Client: The target is a GCN5-related N-acetyltransferase from Bacillales.

Target sequence: MLRLIKTSVEQKEQILAFLEEWYERDERIVPTSVDRETTDFEAYVNTLRQKELRENIEEGWVPSTTYWLTDGEELLGAANIRHELNESLLKIGGHVGYGVKPSARGRGLATIQLQLALEKVKELGIERALITCNRTNVASRQVILNNGGVADTPYTEEDGTIVERFWIDLKG

Starting minibinder: GPKLADLSPDSPEFQALLDQFLAEYEEAKAKLKHPDQDHIESAFYQTLREFIERLEPRFETKEERDKFKLKLTEEGFKELR

Computed backbone of the complex, before any changes:
């Protein structure tokens, strides 16, 4: 059974194995919120949990909650859910940053992970979720469309990169 | 000379390594397209991992590496404030 769980000390070996897969392949970890030092693992957990609270968040940034996709045996992906959008997130990033570890890709897990993450977004009282992807990222675009994304005006970065922006209605 | 893990933060060798690490971090940070808090922190930790990997021959044990890594992290944050 696939589900989202929050970060806890009991997951140390699973989280280390998850992160190591990305490092071994020299890939940048997505979501970037989980790419942190793990030598003091209690601090790793505490930092991620503290980001859930506005009082711990630097001015201009937003609180967020990190979840892990699990099948009960291992961690297959991670999702970072922003509790609100600032000006930057309205253009790039949106409400959910998410990724599936390299060895678990190609199994439809990203679609399921986003579906589960959107339930968490709805629990925060958010009525429409913004999800973004680079236009060239065909797989991510399909994941968003499979979850009911409706295109809005894209954002063009200074280097010409086009960021597709999609809204997903959570009210109904 | 002394083990990296035993260097005082005040020592010239530690300070030289700290300066080199922070310069690499600032370069990585400057290349970020989306410098939000998570990306800035990720750049710090990615730079730290790569820096420590290059120093692996200087450590005899995992404990020595971890001790130095934590010290470098702590002093790095102090300098960035």

All structures and outcomes here are inferred from computational predictions, not measured.

Is the Q37S/Q46K variant predicted to be a stronger binder than the starting design, or a weaker one?

Consultant: A weaker one. In the binder's second helix, S37 still rests against target W61, as glutamine did. Binder Q46 grazed target R28 and D35, whereas K46 finds no lasting partner. Lysine may be unwelcome near that arginine, but either swap could be responsible.

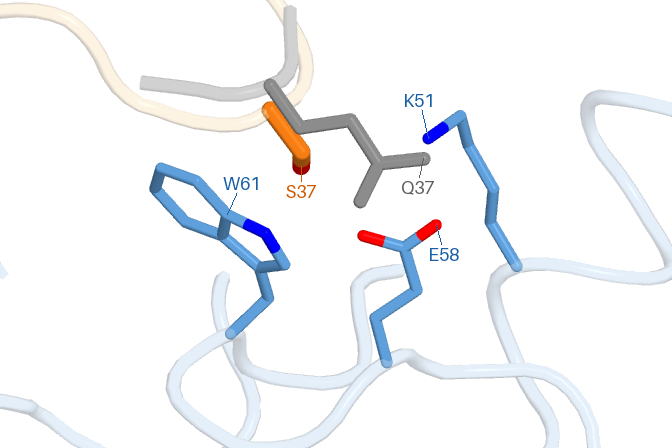
Q37S near target K51, E58 and W61, with the old side chain gray, the new one orange and target residues blue. The close-ups each come from a single predicted structure, whose polar contacts are dashed; the description keeps to bonds found in a majority of the models.

Client: Tell me whether L32F/L70E affects binding.

Consultant: It seems to: predicted binding weakens sharply. Binder L32, in a loop, had no stable contact, while L70, in the third helix, lay against target T39. The variant cannot be placed reliably on the target, so what the new side chains do is unknown.

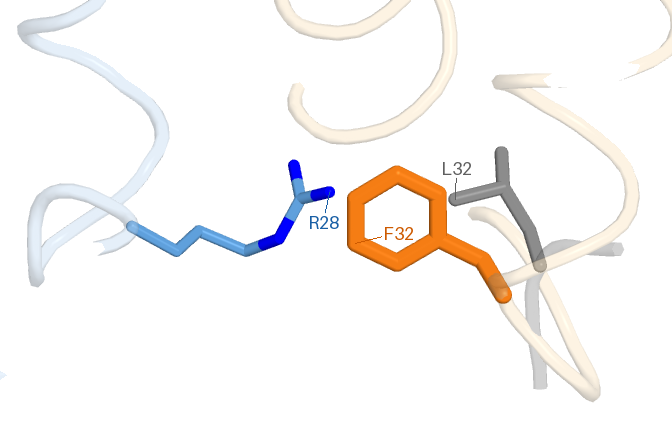
The binder's L32F swap, with target R28.

Client: Does P35S/L70E show enhanced affinity over the incumbent, our best design so far?

Consultant: No, its predicted affinity is greatly diminished. Binder loop position 35 only brushes target W61 with either residue. Binder E70 gives up leucine's packing on target T39 and sits near target D40, while binder K69 loses its hydrogen bond to that threonine. Repulsion between carboxylates could explain both L70E results, though the swap never appears alone.

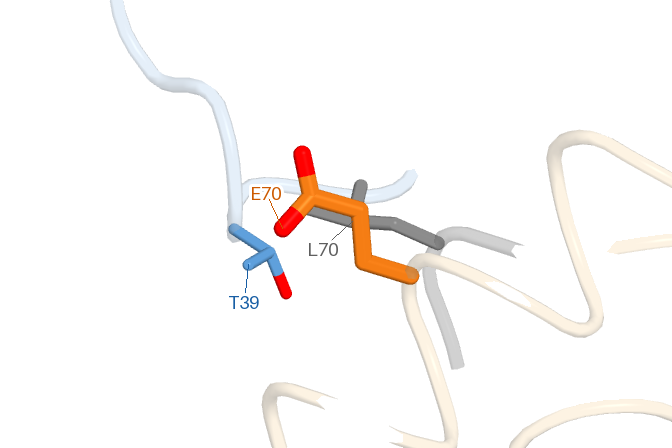
The binder's L70E swap, with target T39.

Client: Which better describes K33Y/Q46E: a stronger binder than the incumbent, or a weaker one?

Consultant: A much weaker one, by prediction. Binder loop residue K33 formed salt bridges with target E157 and D159 and a hydrogen bond with T161; tyrosine merely leans on D159. Binder E46 gains a salt bridge to target R28, but binder K69 loses its bond to target T39. A bulky ring may suit the acidic patch poorly, although E46 could share the blame.

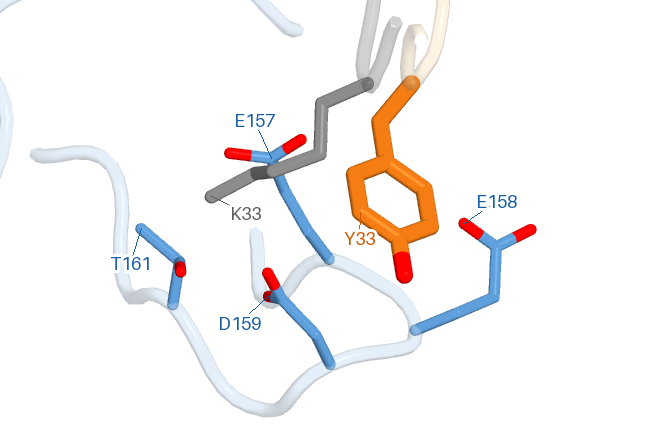
K33Y beside target E157, E158, D159 and T161.

Client: Does H34Y/D36I affect how the binder holds the target?

Consultant: It doesn't appear to: predicted binding is about the same, so the starting design stays. Binder H34 touched target I92 and hydrogen-bonded to E157; Y34 lies against target S88, K91 and I92, bonding to K91. Nearby in the loop, binder I36 trades aspartate's contact with target W61 for the hydrophobic L89 and I92. Binder K33 loses its salt bridges, and binder D38 switches its own from target K51 to R82. The gains and losses may cancel.

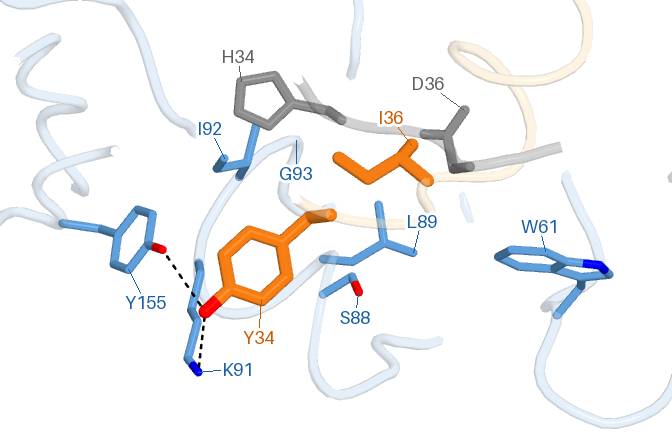
H34Y/D36I among target W61, S88, L89, K91 and I92.

Client: Does H34R/Q46N have higher affinity than the incumbent?

Consultant: No, it is predicted to be lower. Binder R34 stays against target I92 and replaces histidine's hydrogen bond to E157 with a salt bridge. Binder N46 hydrogen-bonds to target D35, which glutamine only skimmed. These contacts look favorable and do not explain the decline.

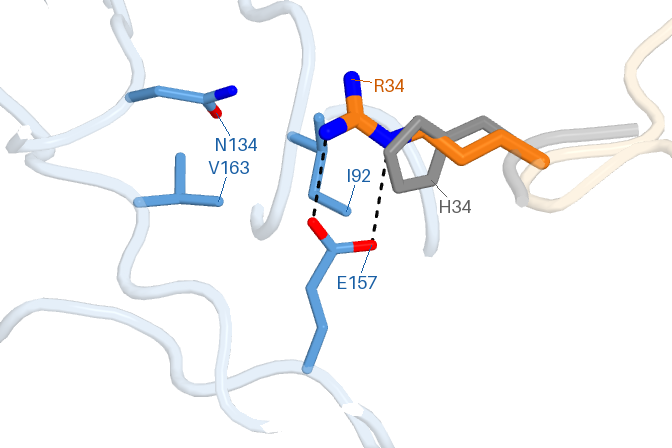
H34R with target I92, N134, E157 and V163.

Client: Is K33A/S42G a stronger binder than the incumbent, or a weaker one?

Consultant: Neither; it is modelled to bind equivalently, and is not carried forward. Binder A33 touches target E157 without lysine's salt bridges, and G42, in the second helix, loses serine's hydrogen bond to target D35. Meanwhile binder H34 reaches target S88 and K91, and binder Q37 bonds to the backbone of target V62. Either such adjustments compensate or the lost polar contacts contribute little.

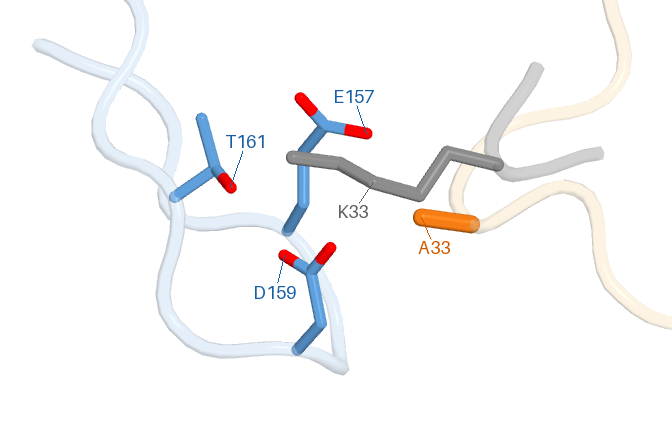
K33A beside target E157, D159 and T161.

Client: Tell me whether H34Y/E41K changes binding.

Consultant: It seems to: computed binding is far weaker. Binder E41, in the second helix, paired with target R36 and K51, and lysine would bring a positive charge to those positive partners. No dependable arrangement emerges to confirm this. Since H34Y was tolerated alongside D36I, the charge reversal is the likelier cause.

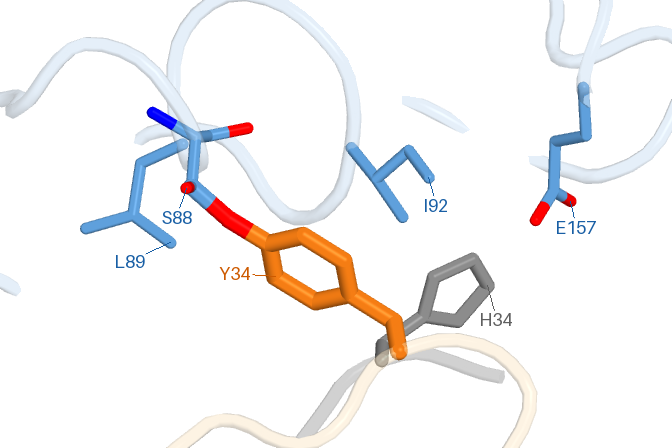
H34Y with target S88, L89, I92 and E157.

Client: Does the H39E/Y45K variant show enhanced affinity over the incumbent?

Consultant: No, expected affinity falls steeply. Along the second helix, binder H39 rested on target T32, and binder Y45 lay across target R36 and E37. Exchanging both rings for flexible, charged side chains may remove useful packing, but the complex is too uncertain to show new contacts.

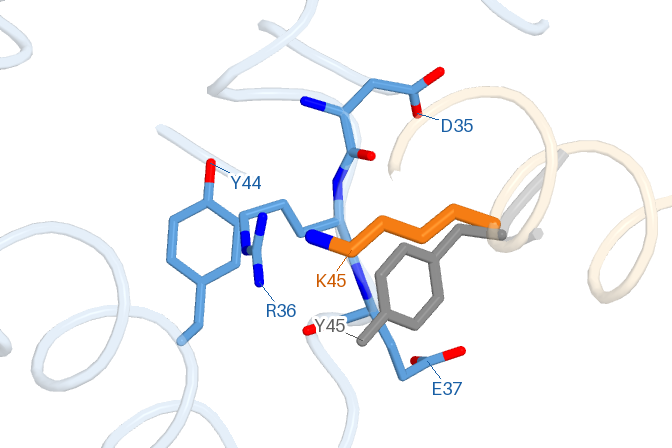
Y45K overlaid on the incumbent's pose, with target D35, R36, E37 and Y44.

Client: Which describes K33N/R49E, stronger or weaker than the incumbent?

Consultant: Far weaker in the prediction, with no trustworthy placement. Binder R49, in the second helix, packed against and hydrogen-bonded to target Y23, and formed a salt bridge with target D35, which glutamate would probably repel. K33N also removes the charge facing target E157 and D159, but the alanine variant tolerated that, so suspicion falls mainly on R49E.

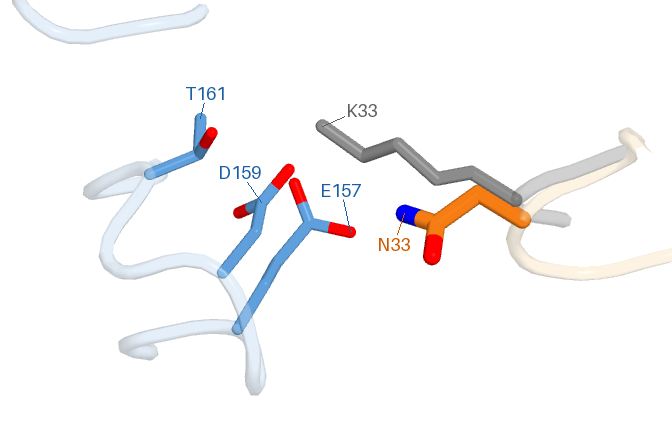
K33N overlaid on the incumbent's pose, with target E157, D159 and T161.

Client: Does Q37M/R49V make a difference to binding?

Consultant: Apparently so: modelled binding weakens greatly, and the binder's position is again unresolved. Methionine could plausibly preserve binder Q37's packing against target W61, but valine has neither arginine's reach toward target Y23 nor its charge for D35. Both variants lacking R49 fare badly, which suggests that it matters, though neither isolates it.

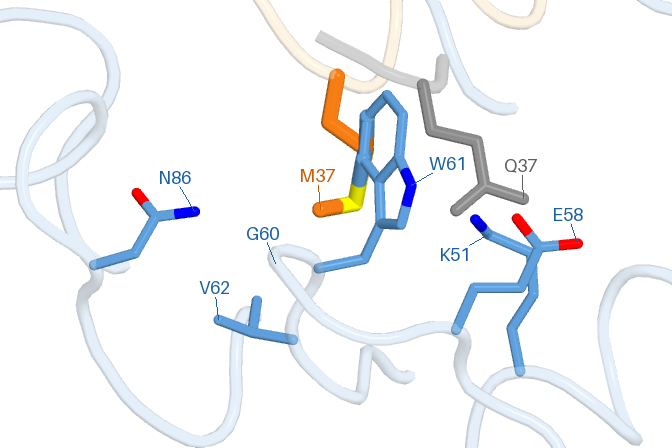
Q37M near target K51, E58, W61 and V62.

Client: Is affinity enhanced over the incumbent with H39N/L48F?

Consultant: Yes, it is predicted to be enhanced, and this variant becomes the incumbent. Binder N39 hydrogen-bonds to target T32, where histidine only packed. Farther along the second helix, F48 settles against target E37, which leucine scarcely reached. Binder D38 also gains a bond to target N80. A compact amide suits a threonine hydroxyl, and a broad ring can cover glutamate's carbon chain, so either swap may help.

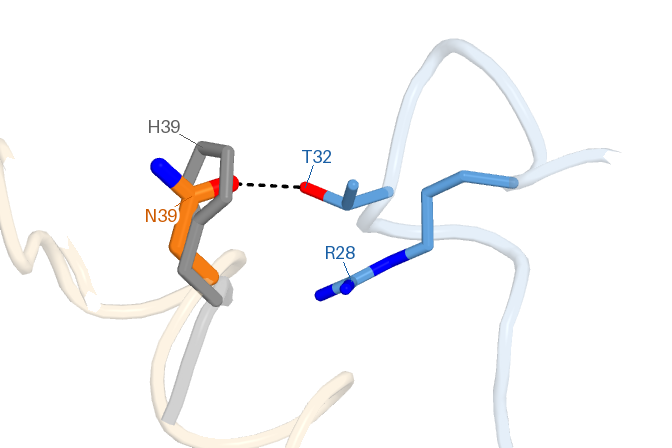
H39N beside target R28 and T32.

Client: Added to that design, does Y45F/F77Q make a stronger binder or a weaker one?

Consultant: A stronger one, as predicted, so both swaps are kept. Binder F45 covers target R36 and E37 just as tyrosine did, suggesting that the hydroxyl is dispensable. In the third helix, F77 had no persistent contact, and Q77 only grazes target R36. These small differences do not clearly account for the gain.

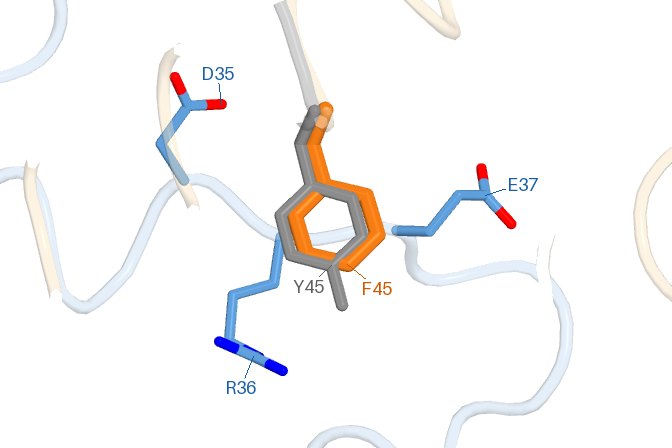
Y45F with target D35, R36 and E37.

Client: Tell me whether K33L/E41G affects this incumbent's binding.

Consultant: It seems to: predicted binding weakens. Binder L33 hardly reaches lysine's partners, target E157 and D159, and binder G41 forfeits the salt bridges to target R36 and K51. Binder N39 also loses its bond to target T32, and binder R49 its polar links to target Y23 and D35. Glycine may loosen the helix as well as remove a useful charge.

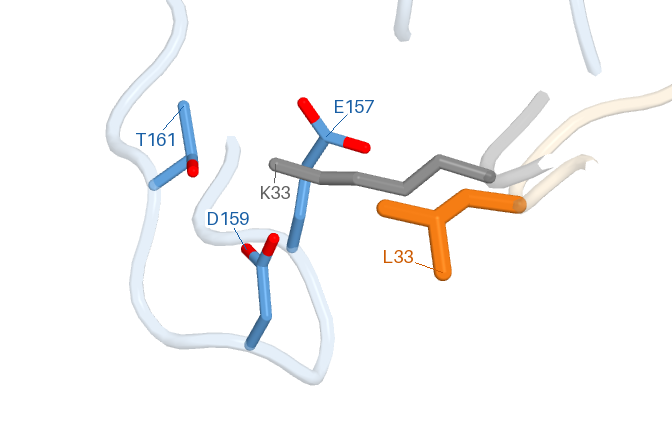
K33L near target E157, D159 and T161.

Client: Does D36G/E41H improve on the incumbent's affinity?

Consultant: No, computed affinity is diminished. Binder G36 retains little of aspartate's contact with target W61. Binder H41 touches and hydrogen-bonds to target R36, but the salt bridges to R36 and K51 are gone. Every variant replacing E41 loses ground, consistent with a preference for negative charge there, although each carries another swap.

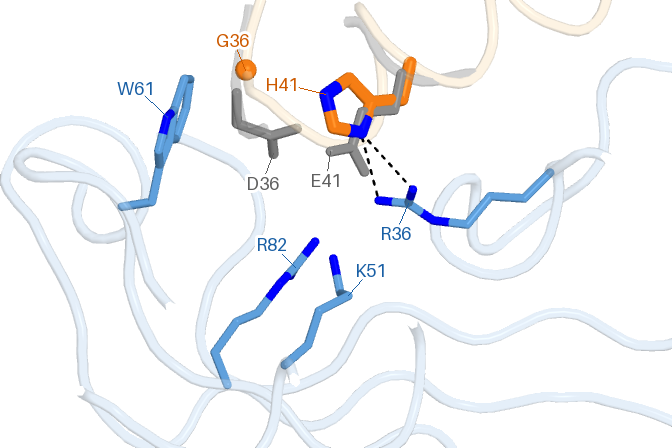
D36G/E41H with target R36, K51, W61 and R82.

Client: Which better describes D10E/P35E/D36I: stronger than the incumbent, or weaker?

Consultant: Stronger, according to the prediction, and all three swaps carry forward. Binder loop position 10 has no regular target contact before or after. Binder E35 lies against target W61, which proline only brushed, and makes a backbone hydrogen bond with target S88. Binder I36 again leaves W61 for target L89 and I92, while binder I40 comes to rest on W61. Covering these hydrophobic side chains plausibly helps, but D36I brought no net gain with H34Y, so it cannot take sole credit.

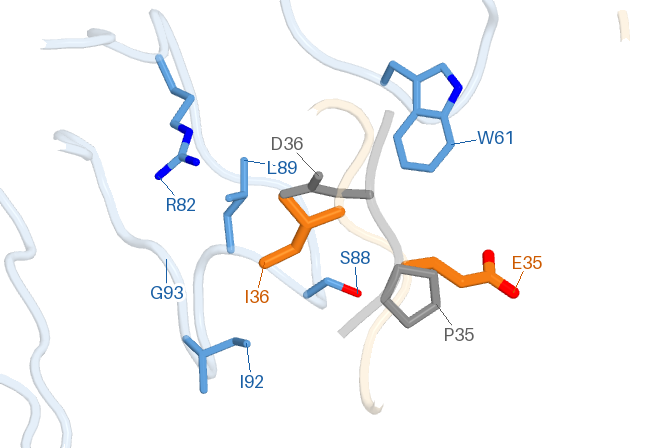
P35E/D36I among target W61, S88, L89 and I92.

Client: Does D38I/F48P/L70Y alter binding?

Consultant: It seems to: expected binding drops drastically, leaving no credible bound arrangement. In the second helix, binder D38 packed against target T32 and S33, paired with K51 and hydrogen-bonded to N80; isoleucine cannot supply those polar links. Proline removes binder F48's ring from target E37 and may distort the helix, while tyrosine may crowd target T39 where binder L70 fitted. Any of these could be responsible.

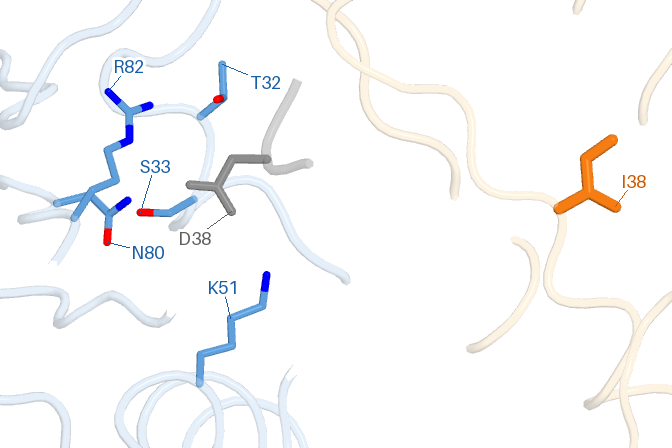
D38I overlaid on the incumbent's pose, with target T32, S33, K51, N80 and R82.

Client: Which design is best overall, and what does this target want from a binder?

Consultant: The best carries D10E/P35E/D36I/H39N/Y45F/L48F/F77Q. It is predicted to bind far better than the starting design, with a confidently modelled interface.

Final sequence: GPKLADLSPESPEFQALLDQFLAEYEEAKAKLKHEIQDNIESAFFQTFREFIERLEPRFETKEERDKFKLKLTEEGQKELR

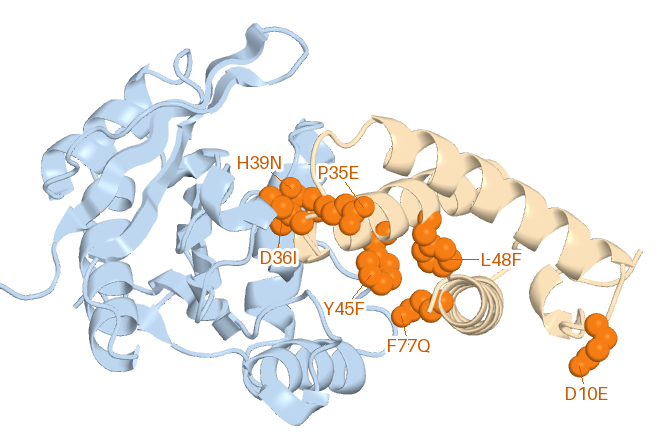
The final complex, with the target pale blue, the binder pale orange and side chains that differ from the start as orange spheres.

Consultant: The predictions favor a second helix that complements the target's mixed charges: acidic binder D38 and E41 facing target K51, with E41 also reaching target R36, and a long, positive R49 meeting target Y23 and D35. They also favor a small hydrogen-bonding residue at binder 39 for target T32, and aromatic rings at binder 45 and 48 over the target's R36 and E37 stretch.

In the preceding loop, the favored combination puts binder E35 against target W61 and hydrophobic I36 against target L89 and I92, keeping binder H34 by target E157. The salt bridges of binder K33 look less essential. In the third helix, binder L70 and K69 are retained against target T39 and E37, respectively.

The predictions argue against removing or reversing the charges at binder 41 and 49, placing an acid at binder 70 near target D40, and probably putting proline in the second helix. Added salt bridges or hydrogen bonds do not guarantee better predicted binding. Because the swaps always come in groups, each preference for a single position remains an inference.